# Mutational analysis of a minibinder against a BACON domain-containing protein

The target was a BACON domain-containing protein from Bacteroidota.

Target sequence: MTQRTILTTLLLVSFGLATFAQGKNVTVKITDLEKVTTTVQNASSSSSSSCGTSDFPVYQGTETLDVDIADLTWISVRHDLSPSDPNYIKLELTFKNGTTGIYEMVRYIRFTGKTEEGNFAIQVKDINTIEIVP

Starting binder sequence: SREEEFEDLMRPLVLLLIALKKRHRSPGDKQAQKVIRGIYDLLAKYGKDPAVIGEQFIKDEKDYRYFEEAAAIYLASQ

Co-folded model of the target and the binder:
Amino acid sequence: MTQRTILTTLLLVSFGLATFAQGKNVTVKITDLEKVTTTVQNASSSSSSSCGTSDFPVYQGTETLDVDIADLTWISVRHDLSPSDPNYIKLELTFKNGTTGIYEMVRYIRFTGKTEEGNFAIQVKDINTIEIVP
Amino acid sequence: SREEEFEDLMRPLVLLLIALKKRHRSPGDKQAQKVIRGIYDLLAKYGKDPAVIGEQFIKDEKDYRYFEEAAAIYLASQ
Repeated sequence: MTQRTILTTLLLVSFGLATFAQGKNVTVKITDLEKVTTTVQNASSSSSSSCGTSDFPVYQGTETLDVDIADLTWISVRHDLSPSDPNYIKLELTFKNGTTGIYEMVRYIRFTGKTEEGNFAIQVKDINTIEIVP
Repeated sequence: SREEEFEDLMRPLVLLLIALKKRHRSPGDKQAQKVIRGIYDLLAKYGKDPAVIGEQFIKDEKDYRYFEEAAAIYLASQ
């Protein structure tokens, strides 16, 4: 009875830990506006203060789409394009299936993760490109 | 400063909520409720009264009513 209880508890904890870790294994290379490239592990978005996720919301016309960073190969921040609102910024997203589209998002959202020197965070308005490392 | 840090973290959350309103999402929508939870978690972390949202972040009356309705739904679900 005690061994069965311990085994059951360990299985539940292991399953729960794997569930919480889902979506945190994306590595990206972020190039900022000064052309400095930083490799960032466990890349996340700060759209929620409770837990970083690989999703971030983008807009196209009246539609909202939650984009998973893992579904992309490339993000180009299109500073040359005018957003629909001064609080937004235009993005060109390239998906793993090869399709590319223009979207916009809140310009102050942070992309976060870990580097060899510690925690890294940068607002999308300060980014030039993001490469998703396969 | 701690106050500047709070403002920098809250601003994108408020803008995300208003973006949902502009895209005609109900205040009870799953995504609106996710943003509201983030706002309330941040308020709690910095020891702030929810009144600061209307005082410092949302000046448009219709945007503020959307926040109020979303917050009411969130609080009722706790």

All structures and binding effects described here were computed, and only experiments could confirm them.

## The first helix and its surroundings

The first trial combined the binder mutations p.Arg23Trp and p.Asp41Leu. Arg23, on the first helix, lay against target Tyr59 and hydrogen-bonded to the backbone of target Gly61, while Asp41, on the second helix, grazed target Ser49 and Ser50. The variant was predicted to bind worse than the starting design, which remained the parent sequence. No reliable binding arrangement emerged, and neither mutation could be blamed individually.

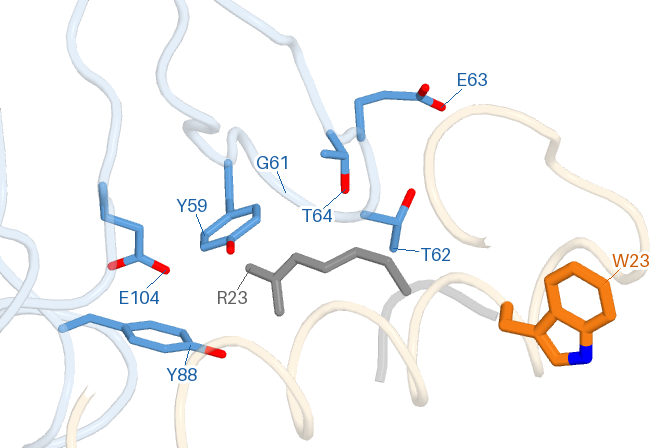
The p.Arg23Trp mutation overlaid on the parent's pose near target Tyr59, Gly61 and Tyr88, with the old side chain gray, the new one orange and target residues blue. Each close-up shows one of several predicted models, with close polar atoms joined by dashes; a bond that most other predictions lack is treated as absent in the text.

The next trial paired p.Leu15Met with p.Lys22Tyr. Leu15 rested against target Asn87, Val106 and Tyr108, and Lys22 formed a salt bridge with target Asp85. The predicted effect was negative, and the binder's placement became uncertain. Removing the positive charge may have contributed.

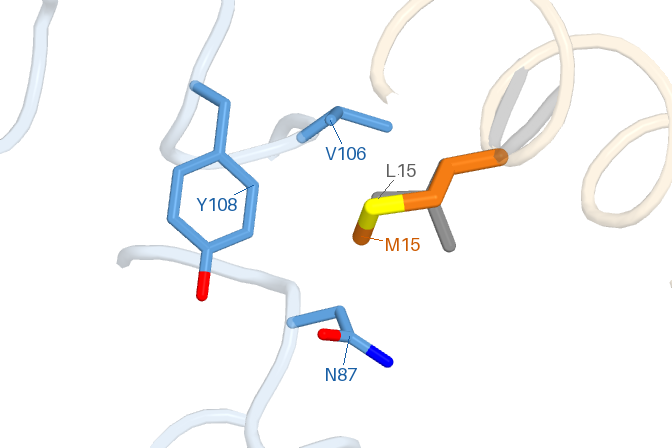
An overlay of p.Leu15Met beside target Asn87, Val106 and Tyr108.

On its own, p.Lys22Leu replaced the same partner of target Asp85. This variant scored below the parent sequence and lacked a dependable pose. Leucine cannot pair with a carboxylate, suggesting that the salt bridge mattered.

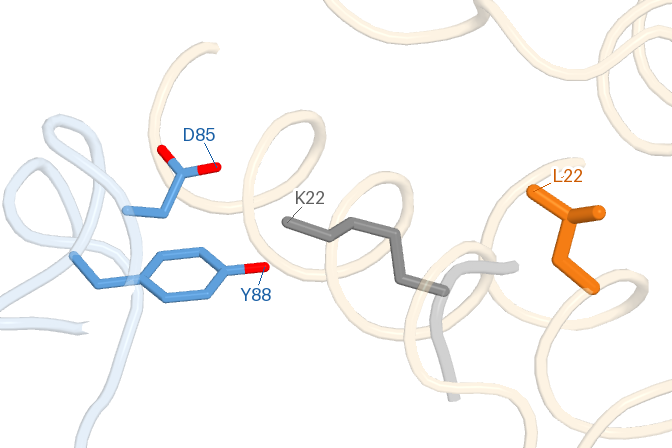
An overlay of p.Lys22Leu near target Asp85 and Tyr88.

Together, p.Ala19Met and p.Arg23Leu altered residues that both touched target Tyr59. The result was a poorer predicted binder with no well-defined placement. Methionine may have crowded the space around alanine, or leucine's inability to hydrogen-bond to target Gly61 may have counted.

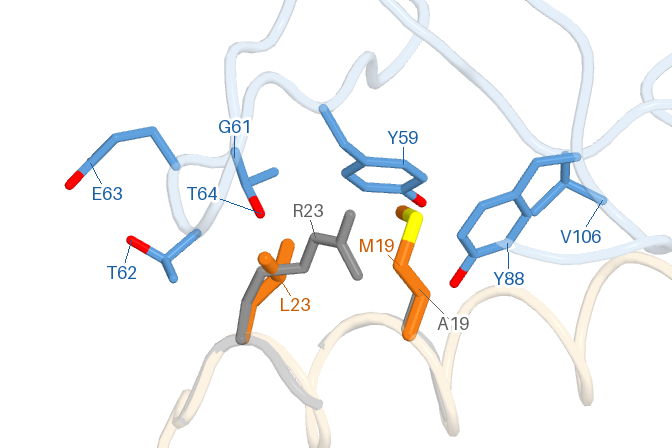
An overlay of p.Ala19Met and p.Arg23Leu among target Tyr59, Gly61 and Tyr88.

Earlier in the helix, p.Leu9Glu changed a residue that only brushed target Arg110. The mutation was predicted to be damaging. Although glutamate could in principle pair with arginine, the modelled complex was too uncertain to explain the result.

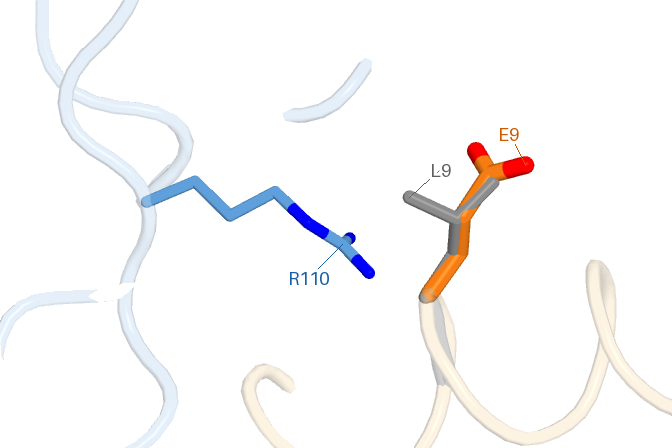
An overlay of p.Leu9Glu beside target Arg110.

Another trial joined p.Asp8Glu, at the fringe of target Arg110, with p.Arg23Val, at the contact with target Tyr59 and Gly61. The pair was predicted to be tolerated, scoring about level with the parent sequence, which was kept. The binder adopted a different pose in which neither new residue held a steady contact, leaving the result unexplained.

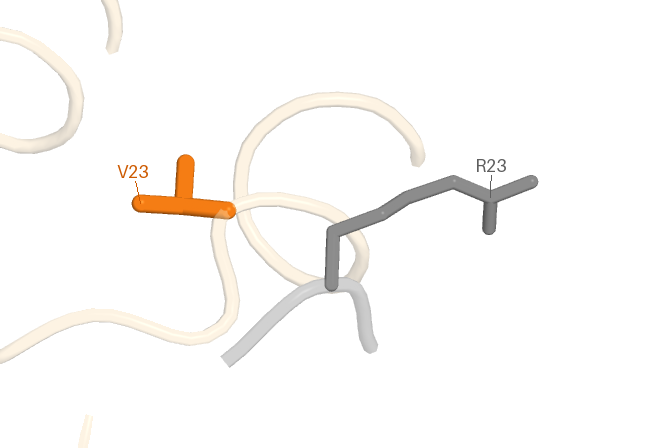
The p.Arg23Val site, with no target residue close enough to be drawn.

The single mutation p.Arg23His again replaced the arginine that met target Tyr59 and Gly61. It was predicted to bind far better, and the variant became the parent sequence. His23 nestled against target Tyr59, Thr64 and Tyr88 and hydrogen-bonded to Tyr88. Binder Ala19 gained contact with target Tyr88, binder Leu20 reached target Pro57, and binder Arg25 formed a salt bridge with target Asp66, although binder Arg11 and Leu15 lost target Tyr108 and Val106, respectively. A compact polar ring probably suited this tyrosine-lined site because it could both pack and hydrogen-bond.

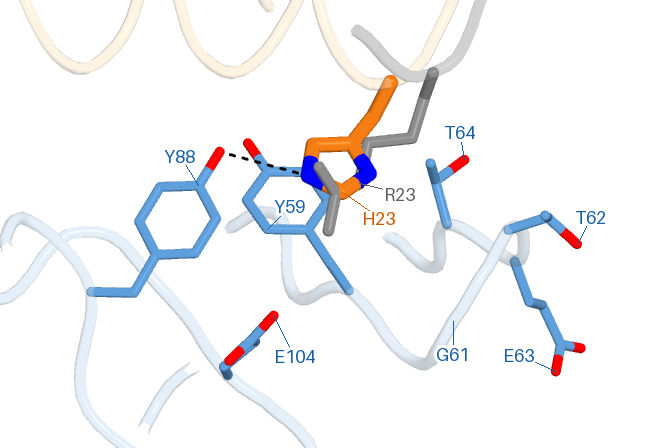
The p.Arg23His mutation among target Tyr59, Gly61, Thr64 and Tyr88.

## The two helices and their connecting loop

On the second helix, p.Gln31Arg replaced a residue that hydrogen-bonded to target Asp55 and lay against target Pro57 and Asp66. The variant scored far below the parent sequence and could not be placed reliably. The nearby acids might have favored arginine, but its length perhaps outweighed that attraction.

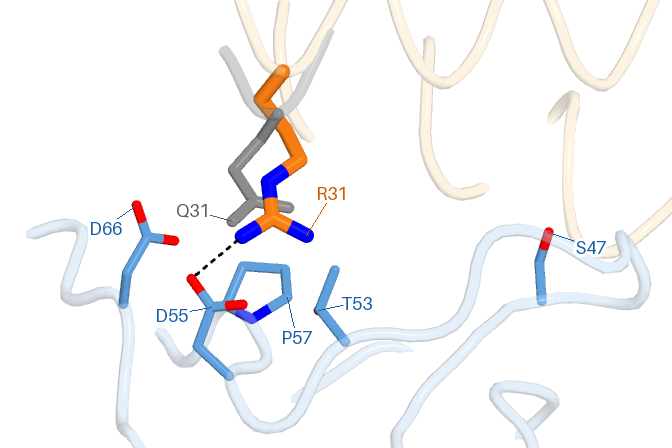
The p.Gln31Arg mutation near target Asp55, Pro57 and Asp66.

The following trial combined p.Lys22Arg, at the salt bridge to target Asp85, with p.Val35Tyr, at a second-helix residue that skimmed target Ser47. The predicted effect was strongly negative, with no trustworthy pose. Because charge was conserved, size or shape at either position was a plausible cause.

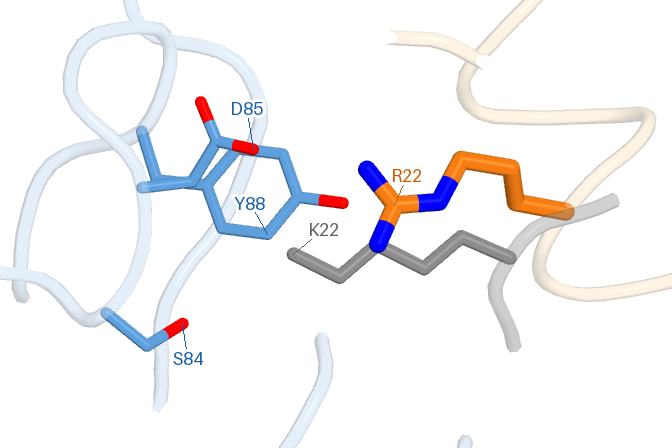
An overlay of p.Lys22Arg near target Ser84, Asp85 and Tyr88.

Next came p.Leu16Ile and p.Arg25Glu. Leu16 contacted target Ser47, Val106 and Ile109, while Arg25, in the loop, touched target Thr64 and paired with target Asp66. This was a much poorer predicted binder, and its placement was unresolved. Glutamate may have repelled the aspartate, although isoleucine's branching near the helix backbone could also have interfered.

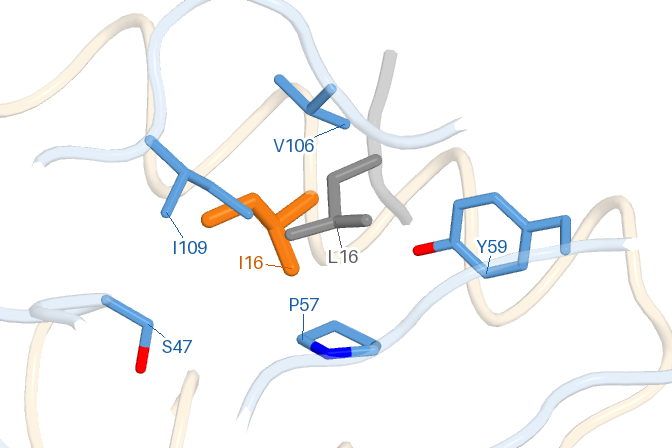
The p.Leu16Ile mutation among target Ser47, Val106 and Ile109.

## The contact with target Tyr108

In the first helix, p.Pro12Gly removed a ring that rested on target Tyr108. The variant was predicted to bind worse. Gly12 scarcely reached the tyrosine, so lost nonpolar contact and greater backbone flexibility were likely reasons.

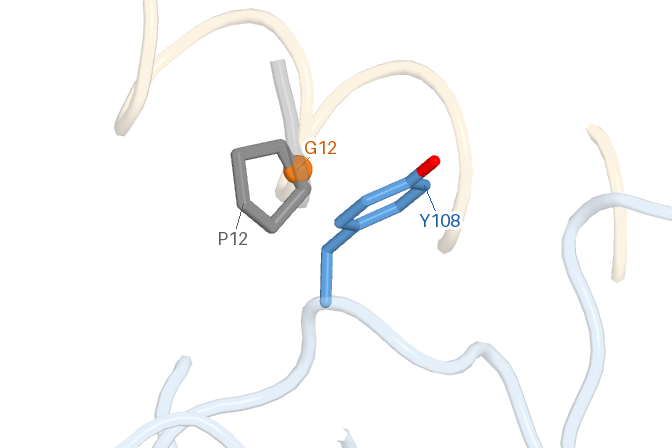
The p.Pro12Gly mutation beside target Tyr108.

The same proline was changed by p.Pro12Ala, together with p.His24Asn at a loop position without a stable target contact. The pair was predicted to be advantageous and was carried into the parent sequence. Ala12 kept the contact with target Tyr108, Asn24 remained unengaged, and a shift in pose brought binder Leu9 against target Arg110. Alanine favors helices and offers a methyl group that glycine lacks, but its contribution was not separated from that of Asn24.

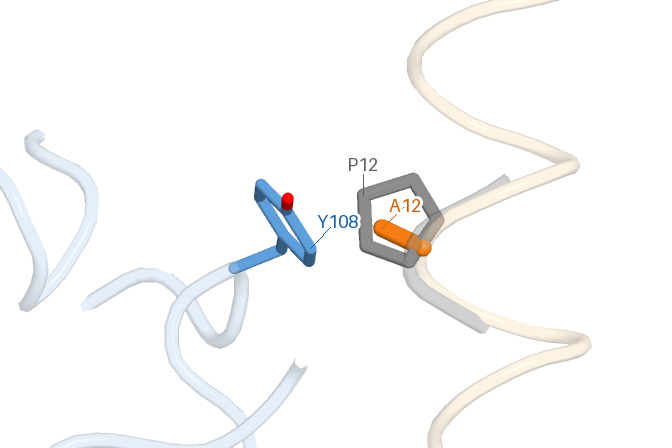
The p.Pro12Ala mutation beside target Tyr108.

## The target's acidic patch and serine-rich loop

In this new background, p.Gln31Arg again replaced the glutamine contacting target Asp55, Pro57 and Asp66. It was predicted to be severely damaging. Arg31 formed salt bridges with both aspartates, but the binder shifted, and its Leu20, Lys30 and Lys34 lost their respective contacts with target Pro57, Asp55 and Thr53. The new charge pairs apparently failed to offset those losses.

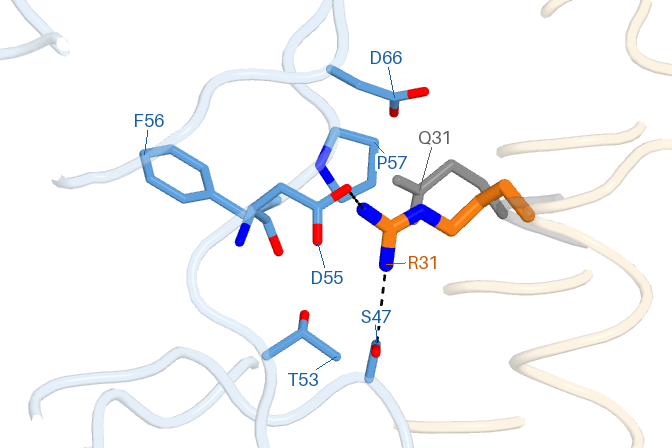
The p.Gln31Arg mutation with target Thr53, Asp55, Pro57 and Asp66.

A further trial coupled p.Gln31Arg, at that acidic patch, with p.Asp8Glu, where aspartate had no persistent target contact. The variant scored far below the parent sequence. Glu8 paired with target Arg110, Arg31 paired with target Asp66, and binder Leu15 regained target Val106. However, the shifted pose separated binder Leu13, Leu20 and His23 from target Ser47, Pro57 and Thr64, respectively, suggesting that this packing mattered more than added salt bridges.

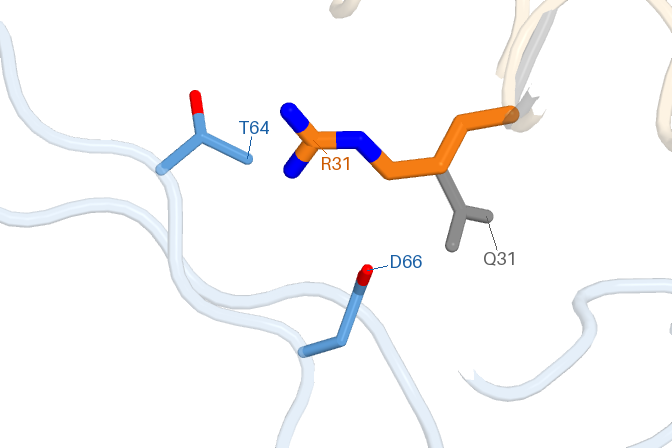
The p.Gln31Arg mutation near target Thr64 and Asp66.

The p.Gln31Arg mutation was then combined with p.Lys34Gln, which replaced a second-helix lysine hydrogen-bonded to target Thr53. The predicted effect was again strongly negative. Arg31 paired with target Asp66 and Gln34 made a backbone hydrogen bond with target Ser49, but the same packing was lost as in the preceding trial. The recurring displacement pointed to Arg31 as a likely cause.

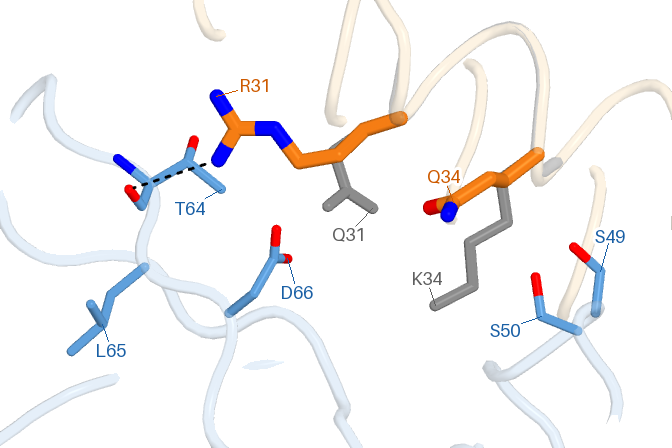
The p.Gln31Arg and p.Lys34Gln mutations with target Ser49, Ser50, Thr64 and Asp66.

Tested alone, p.Lys34Gln changed only the partner of target Thr53. This variant was predicted to bind far worse and had no convincing pose. The lysine's hydrogen bond or charge may have helped to position the second helix in this background.

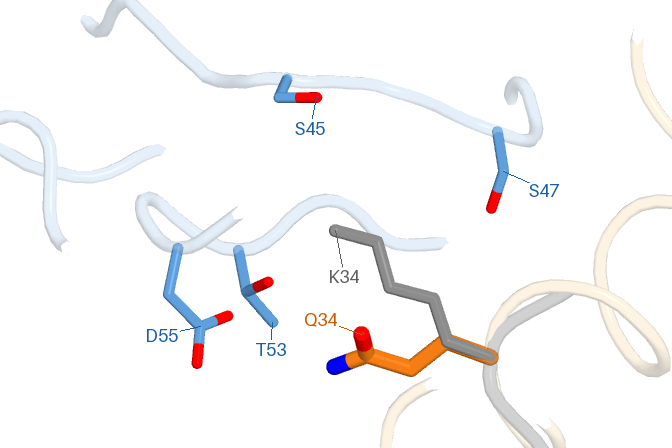
An overlay of p.Lys34Gln near target Ser47, Thr53 and Asp55.

The next trial joined p.Lys34Gln, at the bond to target Thr53, with p.Leu16Gln, where leucine now rested on target Ile109. The variant scored above the parent sequence and replaced it. Gln16 retained that contact and hydrogen-bonded to target Ser47 and Tyr59, whereas Gln34 only brushed the target's serine-rich loop and Asp55. The pose shifted, and binder His23 lost its packing against target Tyr88 while keeping the hydrogen bond. Since p.Lys34Gln alone had been damaging, the gain appeared to depend on Gln16, whose amide could engage hydroxyl groups that leucine could not.

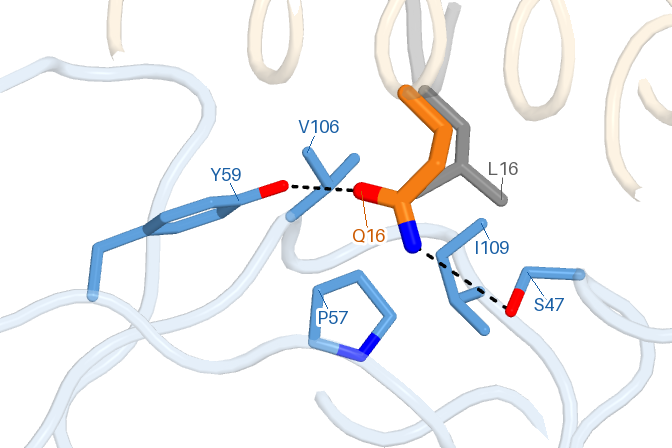
The p.Leu16Gln mutation among target Ser47, Tyr59 and Ile109.

## The margins of the interface

The mutation p.Lys21Met altered a first-helix residue with no lasting target contact. Its predicted effect was about neutral, and the parent sequence was retained. Met21 likewise made no steady contact. Binder Gln16 and His23 gained packing against target Val106 and Tyr88, respectively, perhaps balancing the loss of the salt bridge to target Asp85 and the hydrogen bond to target Tyr88.

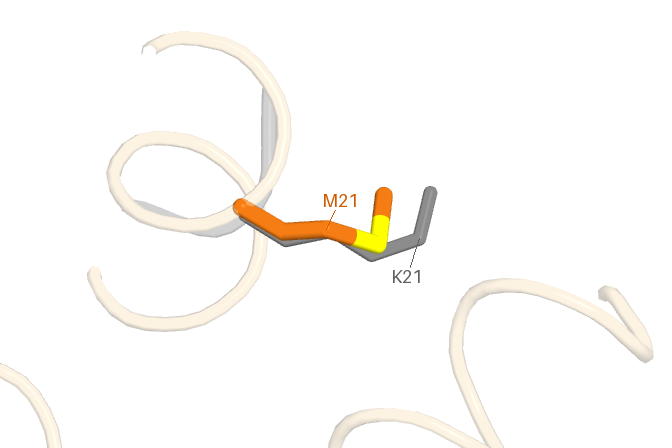
The p.Lys21Met site, with no target residue near enough to be shown.

The mutations p.Leu13Ile and p.Arg25Lys were introduced together. Leu13 touched target Ser47, while Arg25 hydrogen-bonded to target Thr64 and formed a salt bridge with target Asp66. The variant was a poorer predicted binder and was not kept. In a shifted pose, Ile13 met target Cys51, and Lys25 touched target Thr64 without either polar interaction. Despite gains elsewhere, binder Leu20 lost target Pro57 and binder His23 lost its hydrogen bond to target Tyr88. Lysine may have been unable to reproduce arginine's branched bonding geometry, although Ile13 could have shared responsibility.

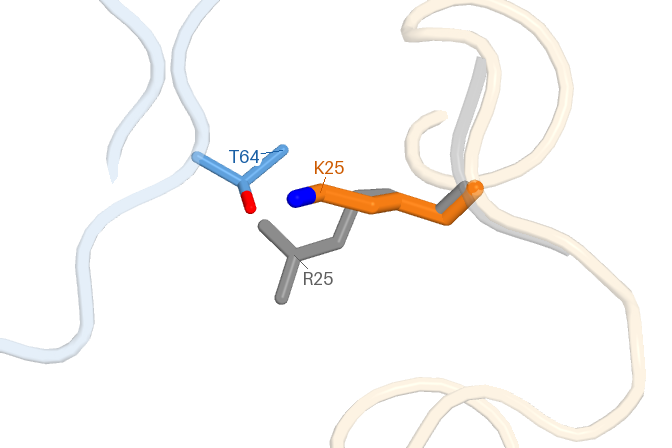
The p.Arg25Lys mutation beside target Thr64.

## The interface as a whole

The best design carried p.Pro12Ala, p.Leu16Gln, p.Arg23His, p.His24Asn and p.Lys34Gln. It was predicted to bind far better than the starting design, with a confidently modelled interface.

Final binder sequence: SREEEFEDLMRALVLQLIALKKHNRSPGDKQAQQVIRGIYDLLAKYGKDPAVIGEQFIKDEKDYRYFEEAAAIYLASQ

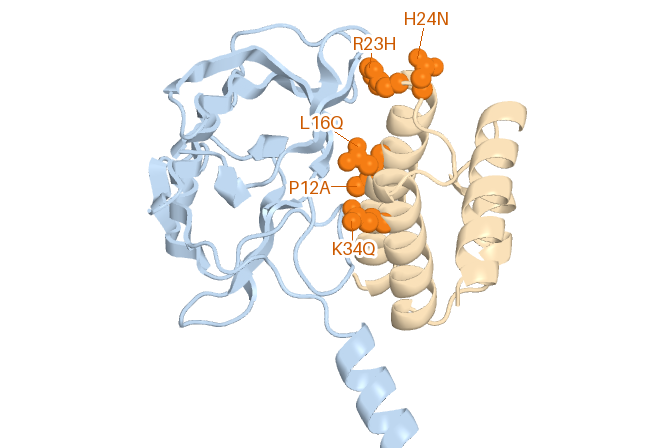
The whole final complex, with the target pale blue, the binder pale orange and side chains that differ from the start as orange spheres.

The predictions favored polar side chains that could both pack and hydrogen-bond around target Tyr59. Histidine at binder position 23 had the clearest support, while glutamine at 16 was tested only alongside Gln34. Nonpolar binder residues accompanied them: Leu9 against target Arg110, Ala12 and Leu15 against target Tyr108, Leu13 against target Ser47, Ala19 against target Tyr59 and Tyr88, and Leu20 against target Pro57. The favored design also kept Lys22 opposite target Asp85 and Arg25 and Gln31 near target Asp66, while its Arg37 and the backbone of Gly38 hydrogen-bonded to the target's serine-rich loop.

The predictions disfavored glutamate at binder position 9, glycine at 12, leucine at 22, glutamine at 34 without Gln16 and, most consistently, arginine at 31. Both variants that replaced Arg25 also fared worse, although each carried a second mutation. Overall, the predictions favored preserving the close fit along target Pro57, Tyr59 and Thr64 over adding salt bridges at its expense.